The target is a cold shock domain-containing protein from a Paracoccaceae bacterium: MTSNITHLSDQATRRTAGLVKWYDPVKGFGFFVDEESGADVLIPASALQAYGRQTLADDSWVEVFCVETSRGLQTREILVVEAPQTPFEDAVEGLSEAEYVSDEFRPARVKWFELDKGYGYAQVFGETRDCFFHVTALIRAGFRGVEEGEAILIRVAEGTKGPFAVEIAEWNAGASLCSEPFSSAKRVAA

The starting design is a 63-residue minibinder: NELEIFFEALEGMKKLWELVKESGDKEEAFKYFSYKMIKALEELKSKEMRKEFIKKMLDYSNQ

Here is the predicted structure of the unmutated complex.
Amino acid sequence: MTSNITHLSDQATRRTAGLVKWYDPVKGFGFFVDEESGADVLIPASALQAYGRQTLADDSWVEVFCVETSRGLQTREILVVEAPQTPFEDAVEGLSEAEYVSDEFRPARVKWFELDKGYGYAQVFGETRDCFFHVTALIRAGFRGVEEGEAILIRVAEGTKGPFAVEIAEWNAGASLCSEPFSSAKRVAA
Amino acid sequence: NELEIFFEALEGMKKLWELVKESGDKEEAFKYFSYKMIKALEELKSKEMRKEFIKKMLDYSNQ
């Protein structure tokens, strides 16, 4: 049975890299754009889970082994995930120039947080844009940390570099902040 | 060295947090706090040092 050298895969696998276009943890897949060819490459939940993550933020950098299938390029194995290159300085400058901030806390789900980077992204329910948050919003809120997939409440500001969370609250605080039948979502200035 | 940067920055951030808590304009104070935290973390090249710095600030703010 060993008369010939057999290719290690029956389709050429290749290492490629690029920026995450989007990932939907509910549907269990997403795409990144291959930097060299511009083609979309599928990221299945199984590959992400094997890497140890549940979701990916838009514009995350990924390096993968991929394979071409009849349905297009698909990720076989994720080798590296790096947080989006959202400059902290640009985020802070955006705060200085921000349009006014919503007074309401909105439900969101943490898409990604990395402790050593000190920031992450959350997605407001019903919206497609990722909302940046810095660990200082966690400090302000008294959190000890957050996990991928965790539901939180955020107040969003529209900065020049996109939406970001100026304030975060625990999900359970929503019952006292905005989700009571007659709460009207009014808040006392703090 | 990086240890000296770590402890000096950590003490500075703790003091700043106390001032933020006393501020009458919390939104502006929080913006400044965030800026200084970002700058402090940029000075720490070690992944483990940044993790520890952030952990200590999270713990401090929860006391």

The site combines hydrophobic target residues (Phe88, Val92, Leu115, Val135, Leu138, Ile139) with polar Thr136, acidic Glu89 and Asp116, and basic Arg140 and Arg144. The binder meets it mainly with helices 2 and 3. Every replacement is in the binder, and the starting design is the current lead until a variant surpasses it. All structures and binding effects here are computed, not measured.

Binder Tyr32 has no steady target contact, while Ile54 rests on target Leu115 and Val135. Would p.Tyr32Ile+p.Ile54Ser be predicted to beat the current lead?

Result: Probably not; it falls far short, with no reliable placement on the target. Serine plausibly leaves the hydrophobic patch underfilled, though losing Tyr32 could also disturb the binder's fold.

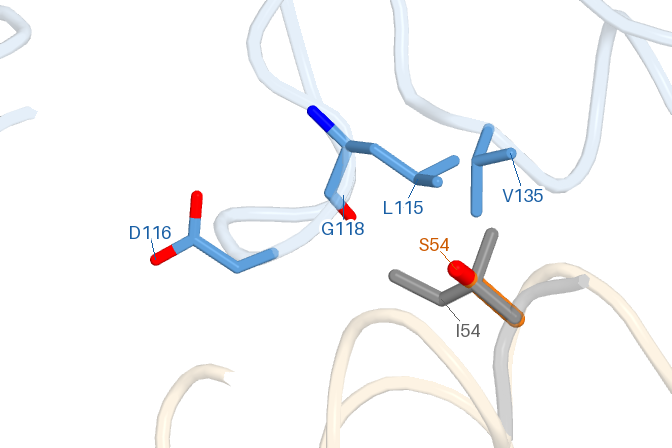
p.Ile54Ser on the earlier pose near target Leu115 and Val135, with the old side chain gray, the new orange and target residues blue. These views use one predicted model apiece and draw its polar contacts as dashes; some don't hold up in repeat predictions, and the text doesn't count them.

Binder Ile38 lies against target Phe88, Val92 and His134, and Ile54 against Leu115 and Val135. Is predicted binding better after p.Ile38Ser+p.Ile54Leu, or not?

Result: It is worse, and the pose becomes uncertain. Serine gives up hydrophobic bulk and leucine branches differently from isoleucine; either could loosen the fit.

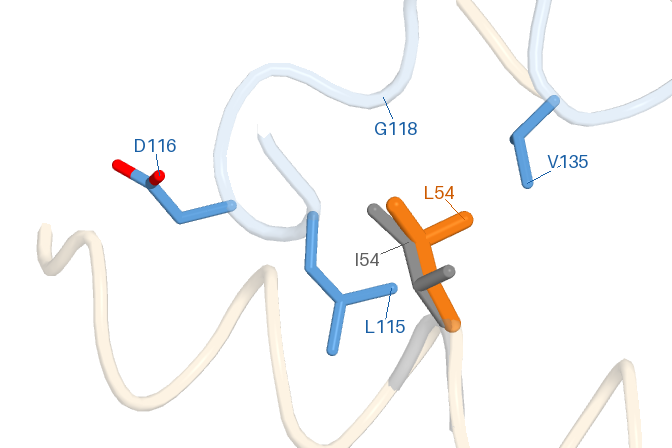
p.Ile54Leu on the earlier pose, near target Leu115 and Val135.

Binder Phe30 covers target Thr136 and Arg140, and Tyr35 touches Val92. Does modelled binding go down after p.Phe30Leu+p.Tyr35Phe?

Result: Yes, sharply. No dependable complex emerges. Leucine may poorly replace a flat ring lying along an arginine, but the missing Tyr35 hydroxyl could matter too.

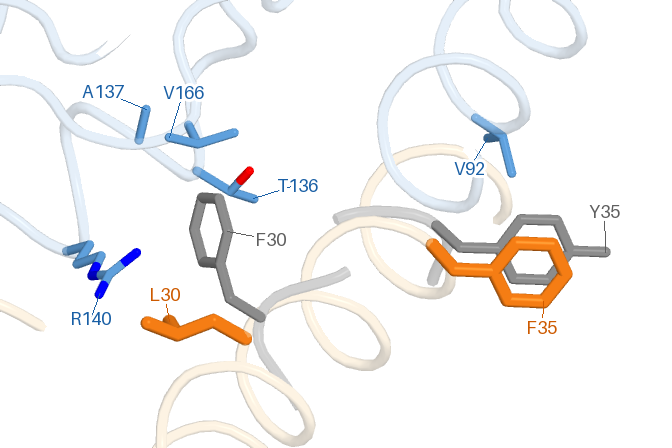
p.Phe30Leu+p.Tyr35Phe with target Val92, Thr136 and Arg140.

Binder Leu19 lacks steady target contact, and Ile54 meets target Leu115 and Val135. Asn62 hydrogen-bonds to the backbone of target Gly142 and Phe143 and touches Arg144. Does p.Leu19Asn+p.Ile54Ser+p.Asn62Ala push predicted affinity up or down?

Result: Far down, without a settled pose. Serine at 54 is a recurring suspect, although asparagine might also destabilize helix 1.

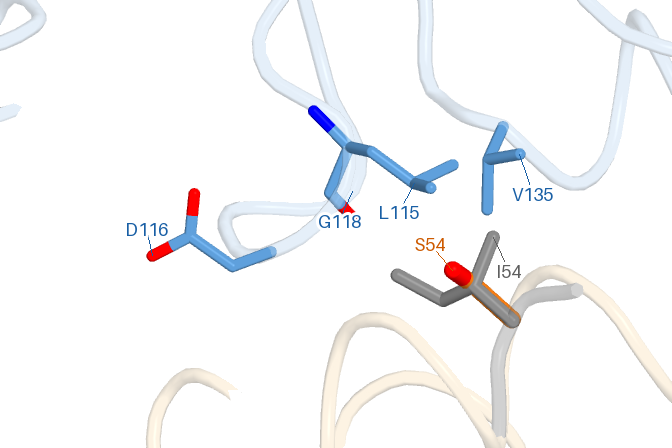
p.Ile54Ser on the earlier pose, near target Leu115 and Val135.

Binder Lys51 leans on target Leu115 and Asp116, Leu58 nestles among Val135, Leu138, Ile139 and Arg144, and Ser61 grazes Ile139. Does p.Lys51Leu+p.Leu58Tyr+p.Ser61Ile help, hurt or leave predicted binding alone?

Result: It hurts badly, leaving the binder's position unclear. Tyrosine may be too large for the hollow that leucine fills, though the other replacements could contribute.

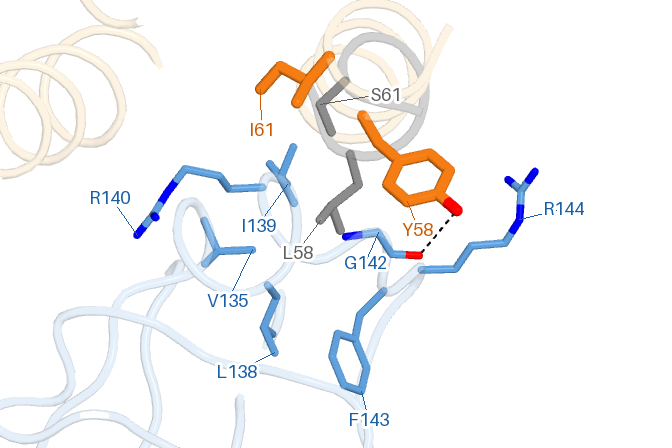
p.Leu58Tyr+p.Ser61Ile with target Val135, Leu138, Ile139 and Arg144.

Binder Glu42 sits near the like-charged target Glu89, while Ile54 and Leu58 cover the patch around target Val135. Would p.Glu42Lys+p.Ile54Leu+p.Leu58Phe be expected to outbind the current lead?

Result: Probably not; it trails by a wide margin and finds no convincing pose. Lysine should suit Glu89, so the reshaped hydrophobic pair is the likelier cause.

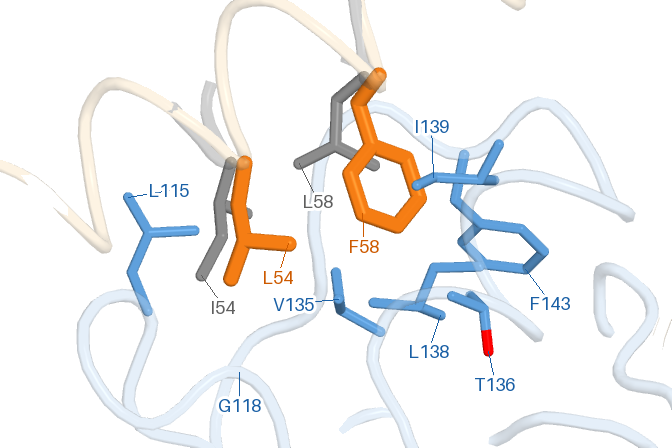
p.Ile54Leu+p.Leu58Phe on the earlier pose, near target Leu115, Val135 and Ile139.

Binder Phe33 contacts target Thr136 and Ile139, and Ile54 contacts Leu115 and Val135. Is modelled binding better after p.Phe33Tyr+p.Ile54Val?

Result: No, it is worse. The binder shifts, bringing Tyr33 onto target Phe125 and Val54 onto Arg109 and Phe125. An added hydroxyl or a missing methyl group may be enough to spoil the original fit.

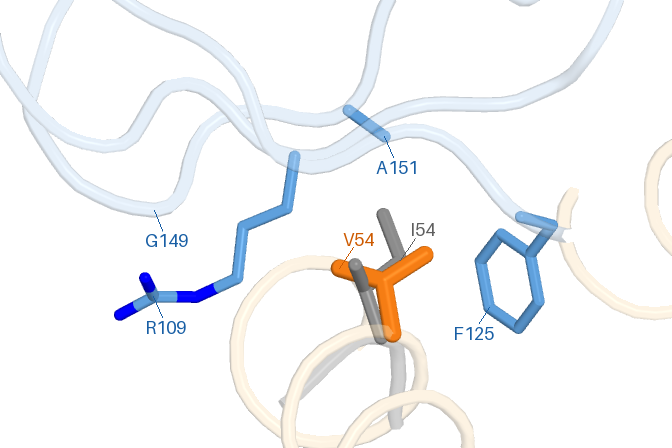
p.Ile54Val near target Arg109 and Phe125, with the old binder laid onto the new pose.

Binder Glu42 faces target Glu89, Lys51 touches Leu115 and Asp116, and Leu58 fills the hollow beside Val135. Does predicted binding fall with p.Glu42Arg+p.Lys51Glu+p.Leu58Ser?

Result: Yes, steeply, and no trustworthy pose remains. Glutamate at 51 could repel target Asp116, while serine at 58 would leave the hollow largely empty.

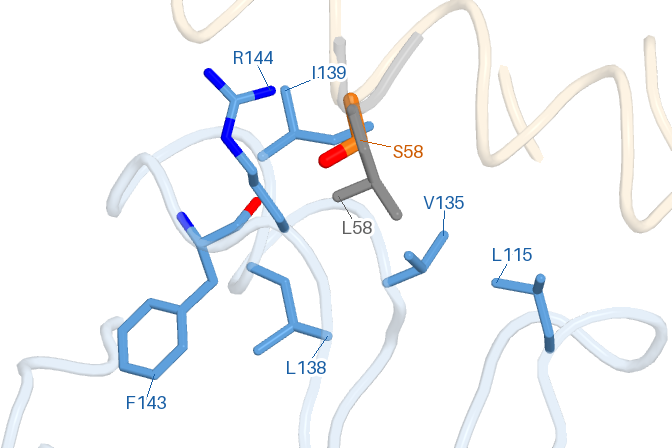
p.Leu58Ser on the earlier pose, near target Val135, Leu138 and Ile139.

Binder Lys26 has no lasting target contact, whereas Lys51 lies along target Leu115 and Asp116. Which way does p.Lys26Trp+p.Lys51Trp move computed affinity?

Result: Down, by a lot. The binder cannot be placed reliably. A rigid tryptophan may fit poorly where a flexible, positive chain meets an aspartate, although position 26 cannot be excluded.

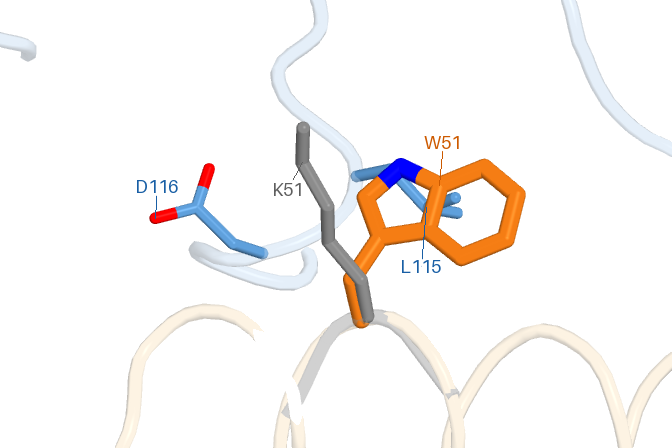
p.Lys51Trp on the earlier pose, near target Leu115 and Asp116.

Binder Phe30 rests on target Thr136 and Arg140, Ser34 hydrogen-bonds to Thr136, and Asn62 bonds to the Gly142 and Phe143 backbone. Is p.Phe30Lys+p.Ser34Asn+p.Asn62Glu helpful, harmful or neutral for predicted binding?

Result: Harmful. In a different pose, Asn34 touches target Pro107, while Lys30 and Glu62 keep no steady contact. Repulsion between Lys30 and target Arg140 may help displace the binder.

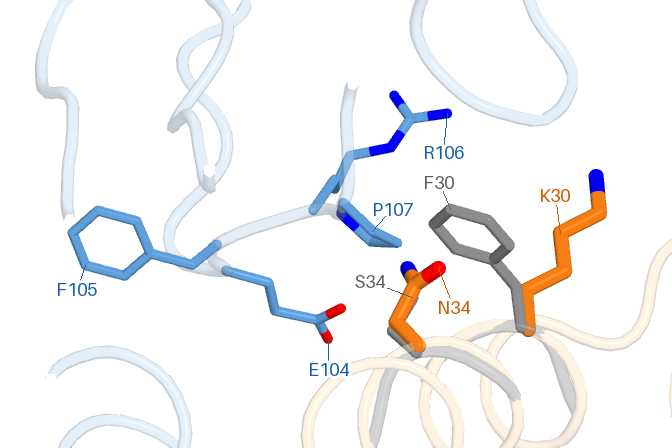
p.Phe30Lys+p.Ser34Asn near target Arg106 and Pro107, with the old binder laid onto the new pose.

Binder Lys26 makes no regular target contact, Phe33 meets target Thr136 and Ile139, and Leu58 sits between Val135 and Arg144. Would p.Lys26Glu+p.Phe33Met+p.Leu58Arg surpass the current lead in predicted binding?

Result: Probably not; it lands far behind, its pose unresolved. Arginine at 58 would put positive charge in a hydrophobic hollow beside target Arg144, and losing the Phe33 ring may add to the cost.

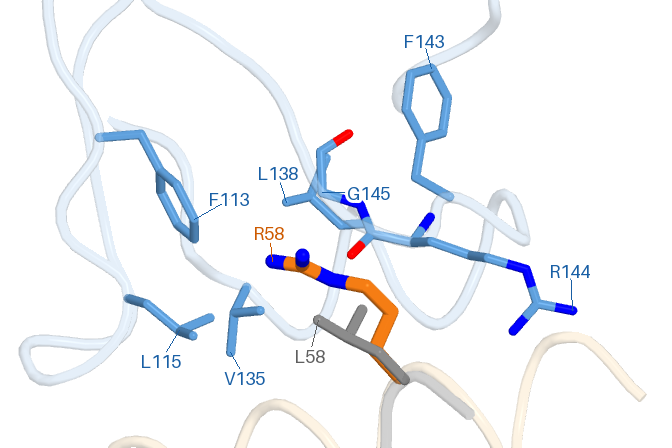
p.Leu58Arg on the earlier pose, near target Val135, Leu138 and Arg144.

Binder Lys51 borders target Leu115 and Asp116, and Leu58 contacts Val135, Leu138, Ile139 and Arg144. Is binding predicted to be better after p.Lys51Ile+p.Leu58Tyr?

Result: No, much worse, with no credible docking. As before, lost charge at 51 accompanies extra bulk at 58, so their effects cannot be separated.

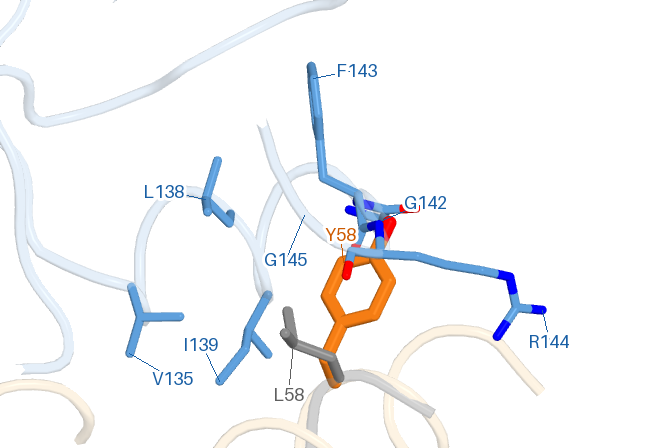
p.Leu58Tyr on the earlier pose, near target Val135, Ile139 and Arg144.

Binder Ser34 hydrogen-bonds to target Thr136, Ala40 has no steady target contact, and Glu42 lies near target Glu89. Does modelled binding drop after p.Ser34Glu+p.Ala40Thr+p.Glu42Lys?

Result: No, it rises, and this variant becomes the current lead with all three replacements. Glu34 keeps the hydrogen bond and packing with Thr136, Thr40 gains no steady contact, and Lys42 forms a salt bridge with Glu89. Turning repulsion into attraction is a plausible explanation, though unproven. The earlier variants with a positive residue at 42 also changed Leu58, which may have masked any benefit.

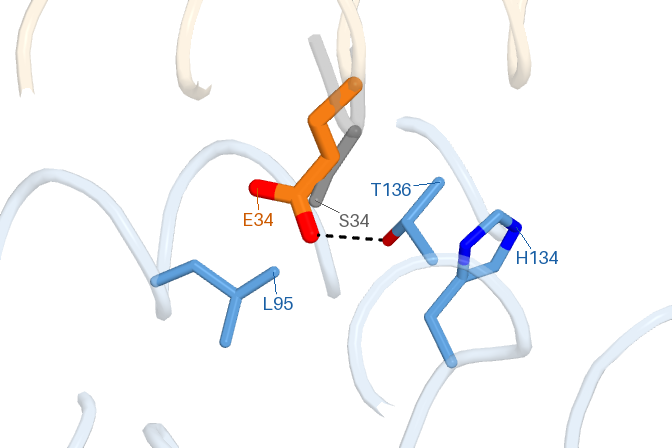
p.Ser34Glu with target Leu95, His134 and Thr136.

Binder Glu34 now bonds to target Thr136, and Lys42 pairs with Glu89. Does p.Glu34Asp+p.Lys42Gln send predicted affinity up or down?

Result: Down, heavily, and the pose is no longer secure. Neutral glutamine cannot form the salt bridge, and aspartate is less favorable in a helix than glutamate. Reach alone is a weak explanation at 34, since even serine bonds to Thr136.

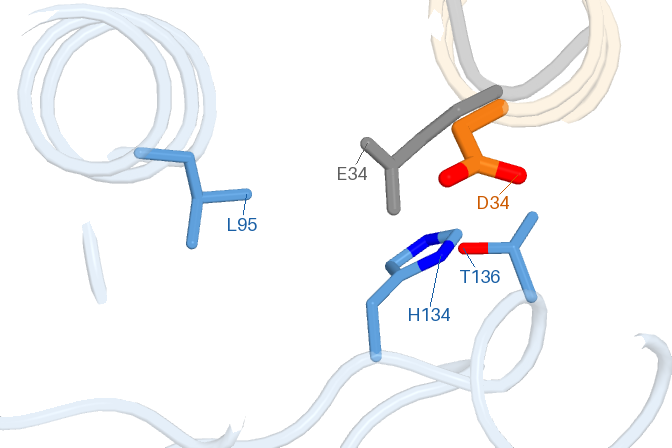
p.Glu34Asp on the earlier pose, near target His134 and Thr136.

Binder Lys36 has no steady target partner, while Asn62 bonds to the backbone of target Gly142 and Phe143 and touches Arg144. Does p.Lys36Asn+p.Asn62Ala help, hurt or make no difference to predicted binding?

Result: It helps, and both replacements enter the current lead. Ala62 still touches Arg144 but gives up the hydrogen bonds, Asn36 finds no partner, and binder Lys47 loses contact with target Asp116. The contacts do not explain the gain. They do suggest that those bonds are dispensable, and that the earlier variant with Ala62 suffered from its other replacements.

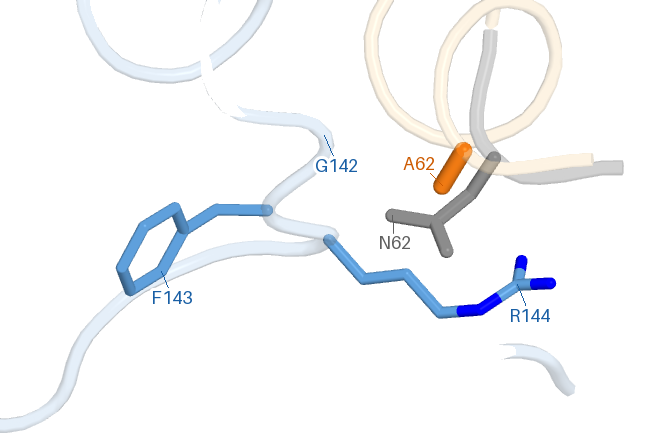
p.Asn62Ala with target Gly142, Phe143 and Arg144.

Binder Ile54 presses on target Leu115 and Val135, Lys55 just brushes Leu115, and Ser61 skims Ile139 and Gly142. Would p.Ile54Ser+p.Lys55Arg+p.Ser61Ala be expected to bind better than the current lead?

Result: Probably not; it falls well short. Ser54 touches Leu115 and bonds to its backbone but loses Val135. Arg55 rests on Leu115 and bonds to the Arg144 backbone, Ala61 grazes Ile139, and binder Lys47 and Arg50 gain packing against target Asp116. These additions apparently cannot make up for the lost hydrophobic cover.

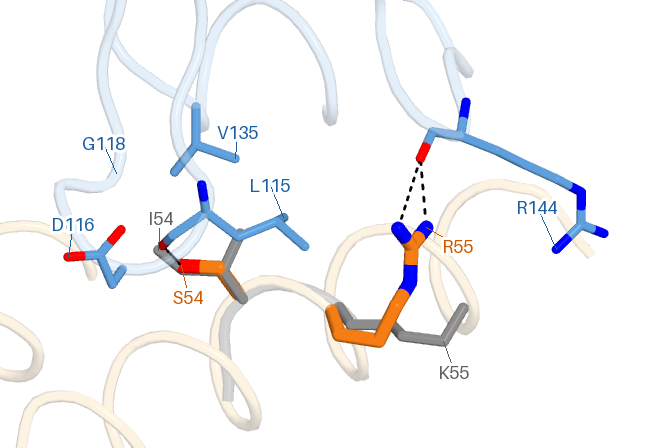
p.Ile54Ser+p.Lys55Arg with target Leu115, Val135 and Arg144.

Binder Glu27 forms a salt bridge with target Arg140, Phe30 covers Thr136 and Arg140, and Lys42 touches Phe88 while pairing with Glu89. Is computed binding better after p.Glu27Lys+p.Phe30Leu+p.Lys42Leu?

Result: No, far worse, with no well-defined complex. Neither salt bridge can survive these replacements, and Lys27 probably repels Arg140 just as the neighboring ring is removed.

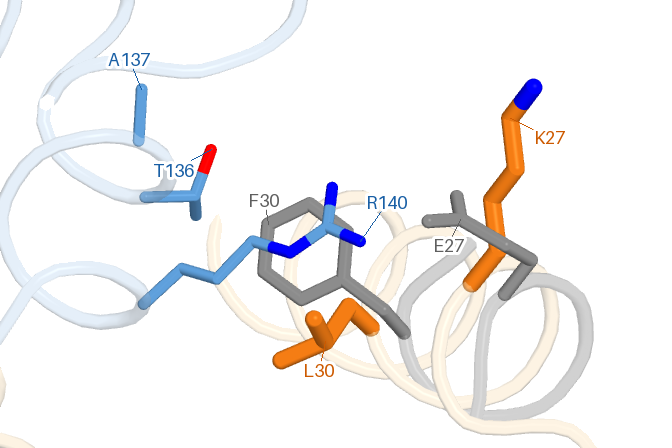
p.Glu27Lys+p.Phe30Leu on the earlier pose, near target Thr136 and Arg140.

Binder Glu27 pairs with target Arg140, Ile38 sits against Phe88, Val92 and His134, and Arg50 bonds to the Asp116 backbone. Does predicted binding decline after p.Glu27Ala+p.Ile38Lys+p.Arg50Gln?

Result: Yes, greatly, and the placement is unreliable. Burying lysine against hydrophobic residues is probably costly, though the changes at 27 and 50 may share the blame.

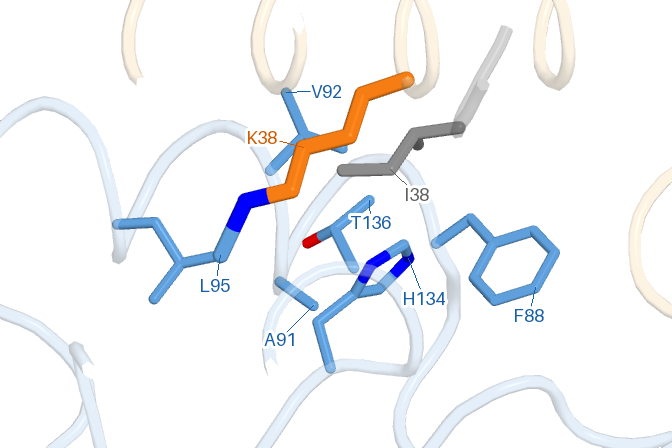
p.Ile38Lys with target Phe88, Val92 and His134.

The best design carries p.Ser34Glu+p.Lys36Asn+p.Ala40Thr+p.Glu42Lys+p.Asn62Ala and is predicted to bind far better than the start, through a confidently modelled interface: NELEIFFEALEGMKKLWELVKESGDKEEAFKYFEYNMIKTLKELKSKEMRKEFIKKMLDYSAQ

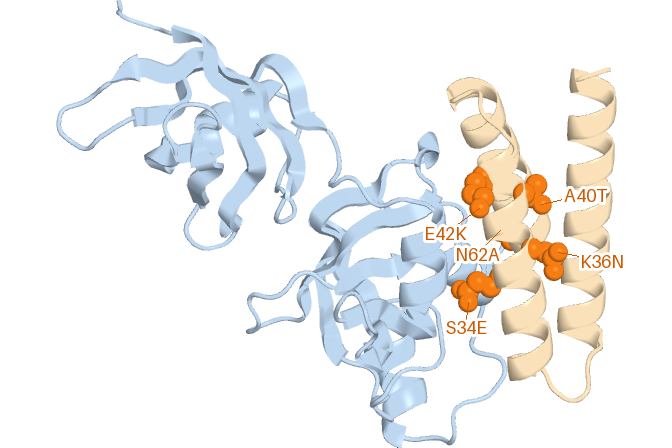
The final complex, with the target pale blue, the binder pale orange and the changed side chains as orange spheres.

Because replacements always come in groups, the preference at any one position is an inference. The predictions favor closely fitted hydrophobic side chains on the binder: Ile54 and Leu58 over target Leu115, Val135, Leu138 and Ile139, and Ile38 against target Phe88 and Val92. Binder Trp17, Phe30 and Phe33 supply aromatic cover around target Thr136, Ile139 and Arg140, although Trp17 is never varied.

Around these, the predictions favor complementary charges: binder Lys42 opposite target Glu89, Glu27 opposite Arg140, the untested Asp59 opposite Arg144, and Arg50 and Lys51 beside Asp116. Glutamate at binder position 34 suits target Thr136, and alanine suffices at 62. They disfavor shrinking, enlarging, reshaping or charging the hydrophobic anchors, placing like charges together, and trading hydrophobic packing for extra hydrogen bonds.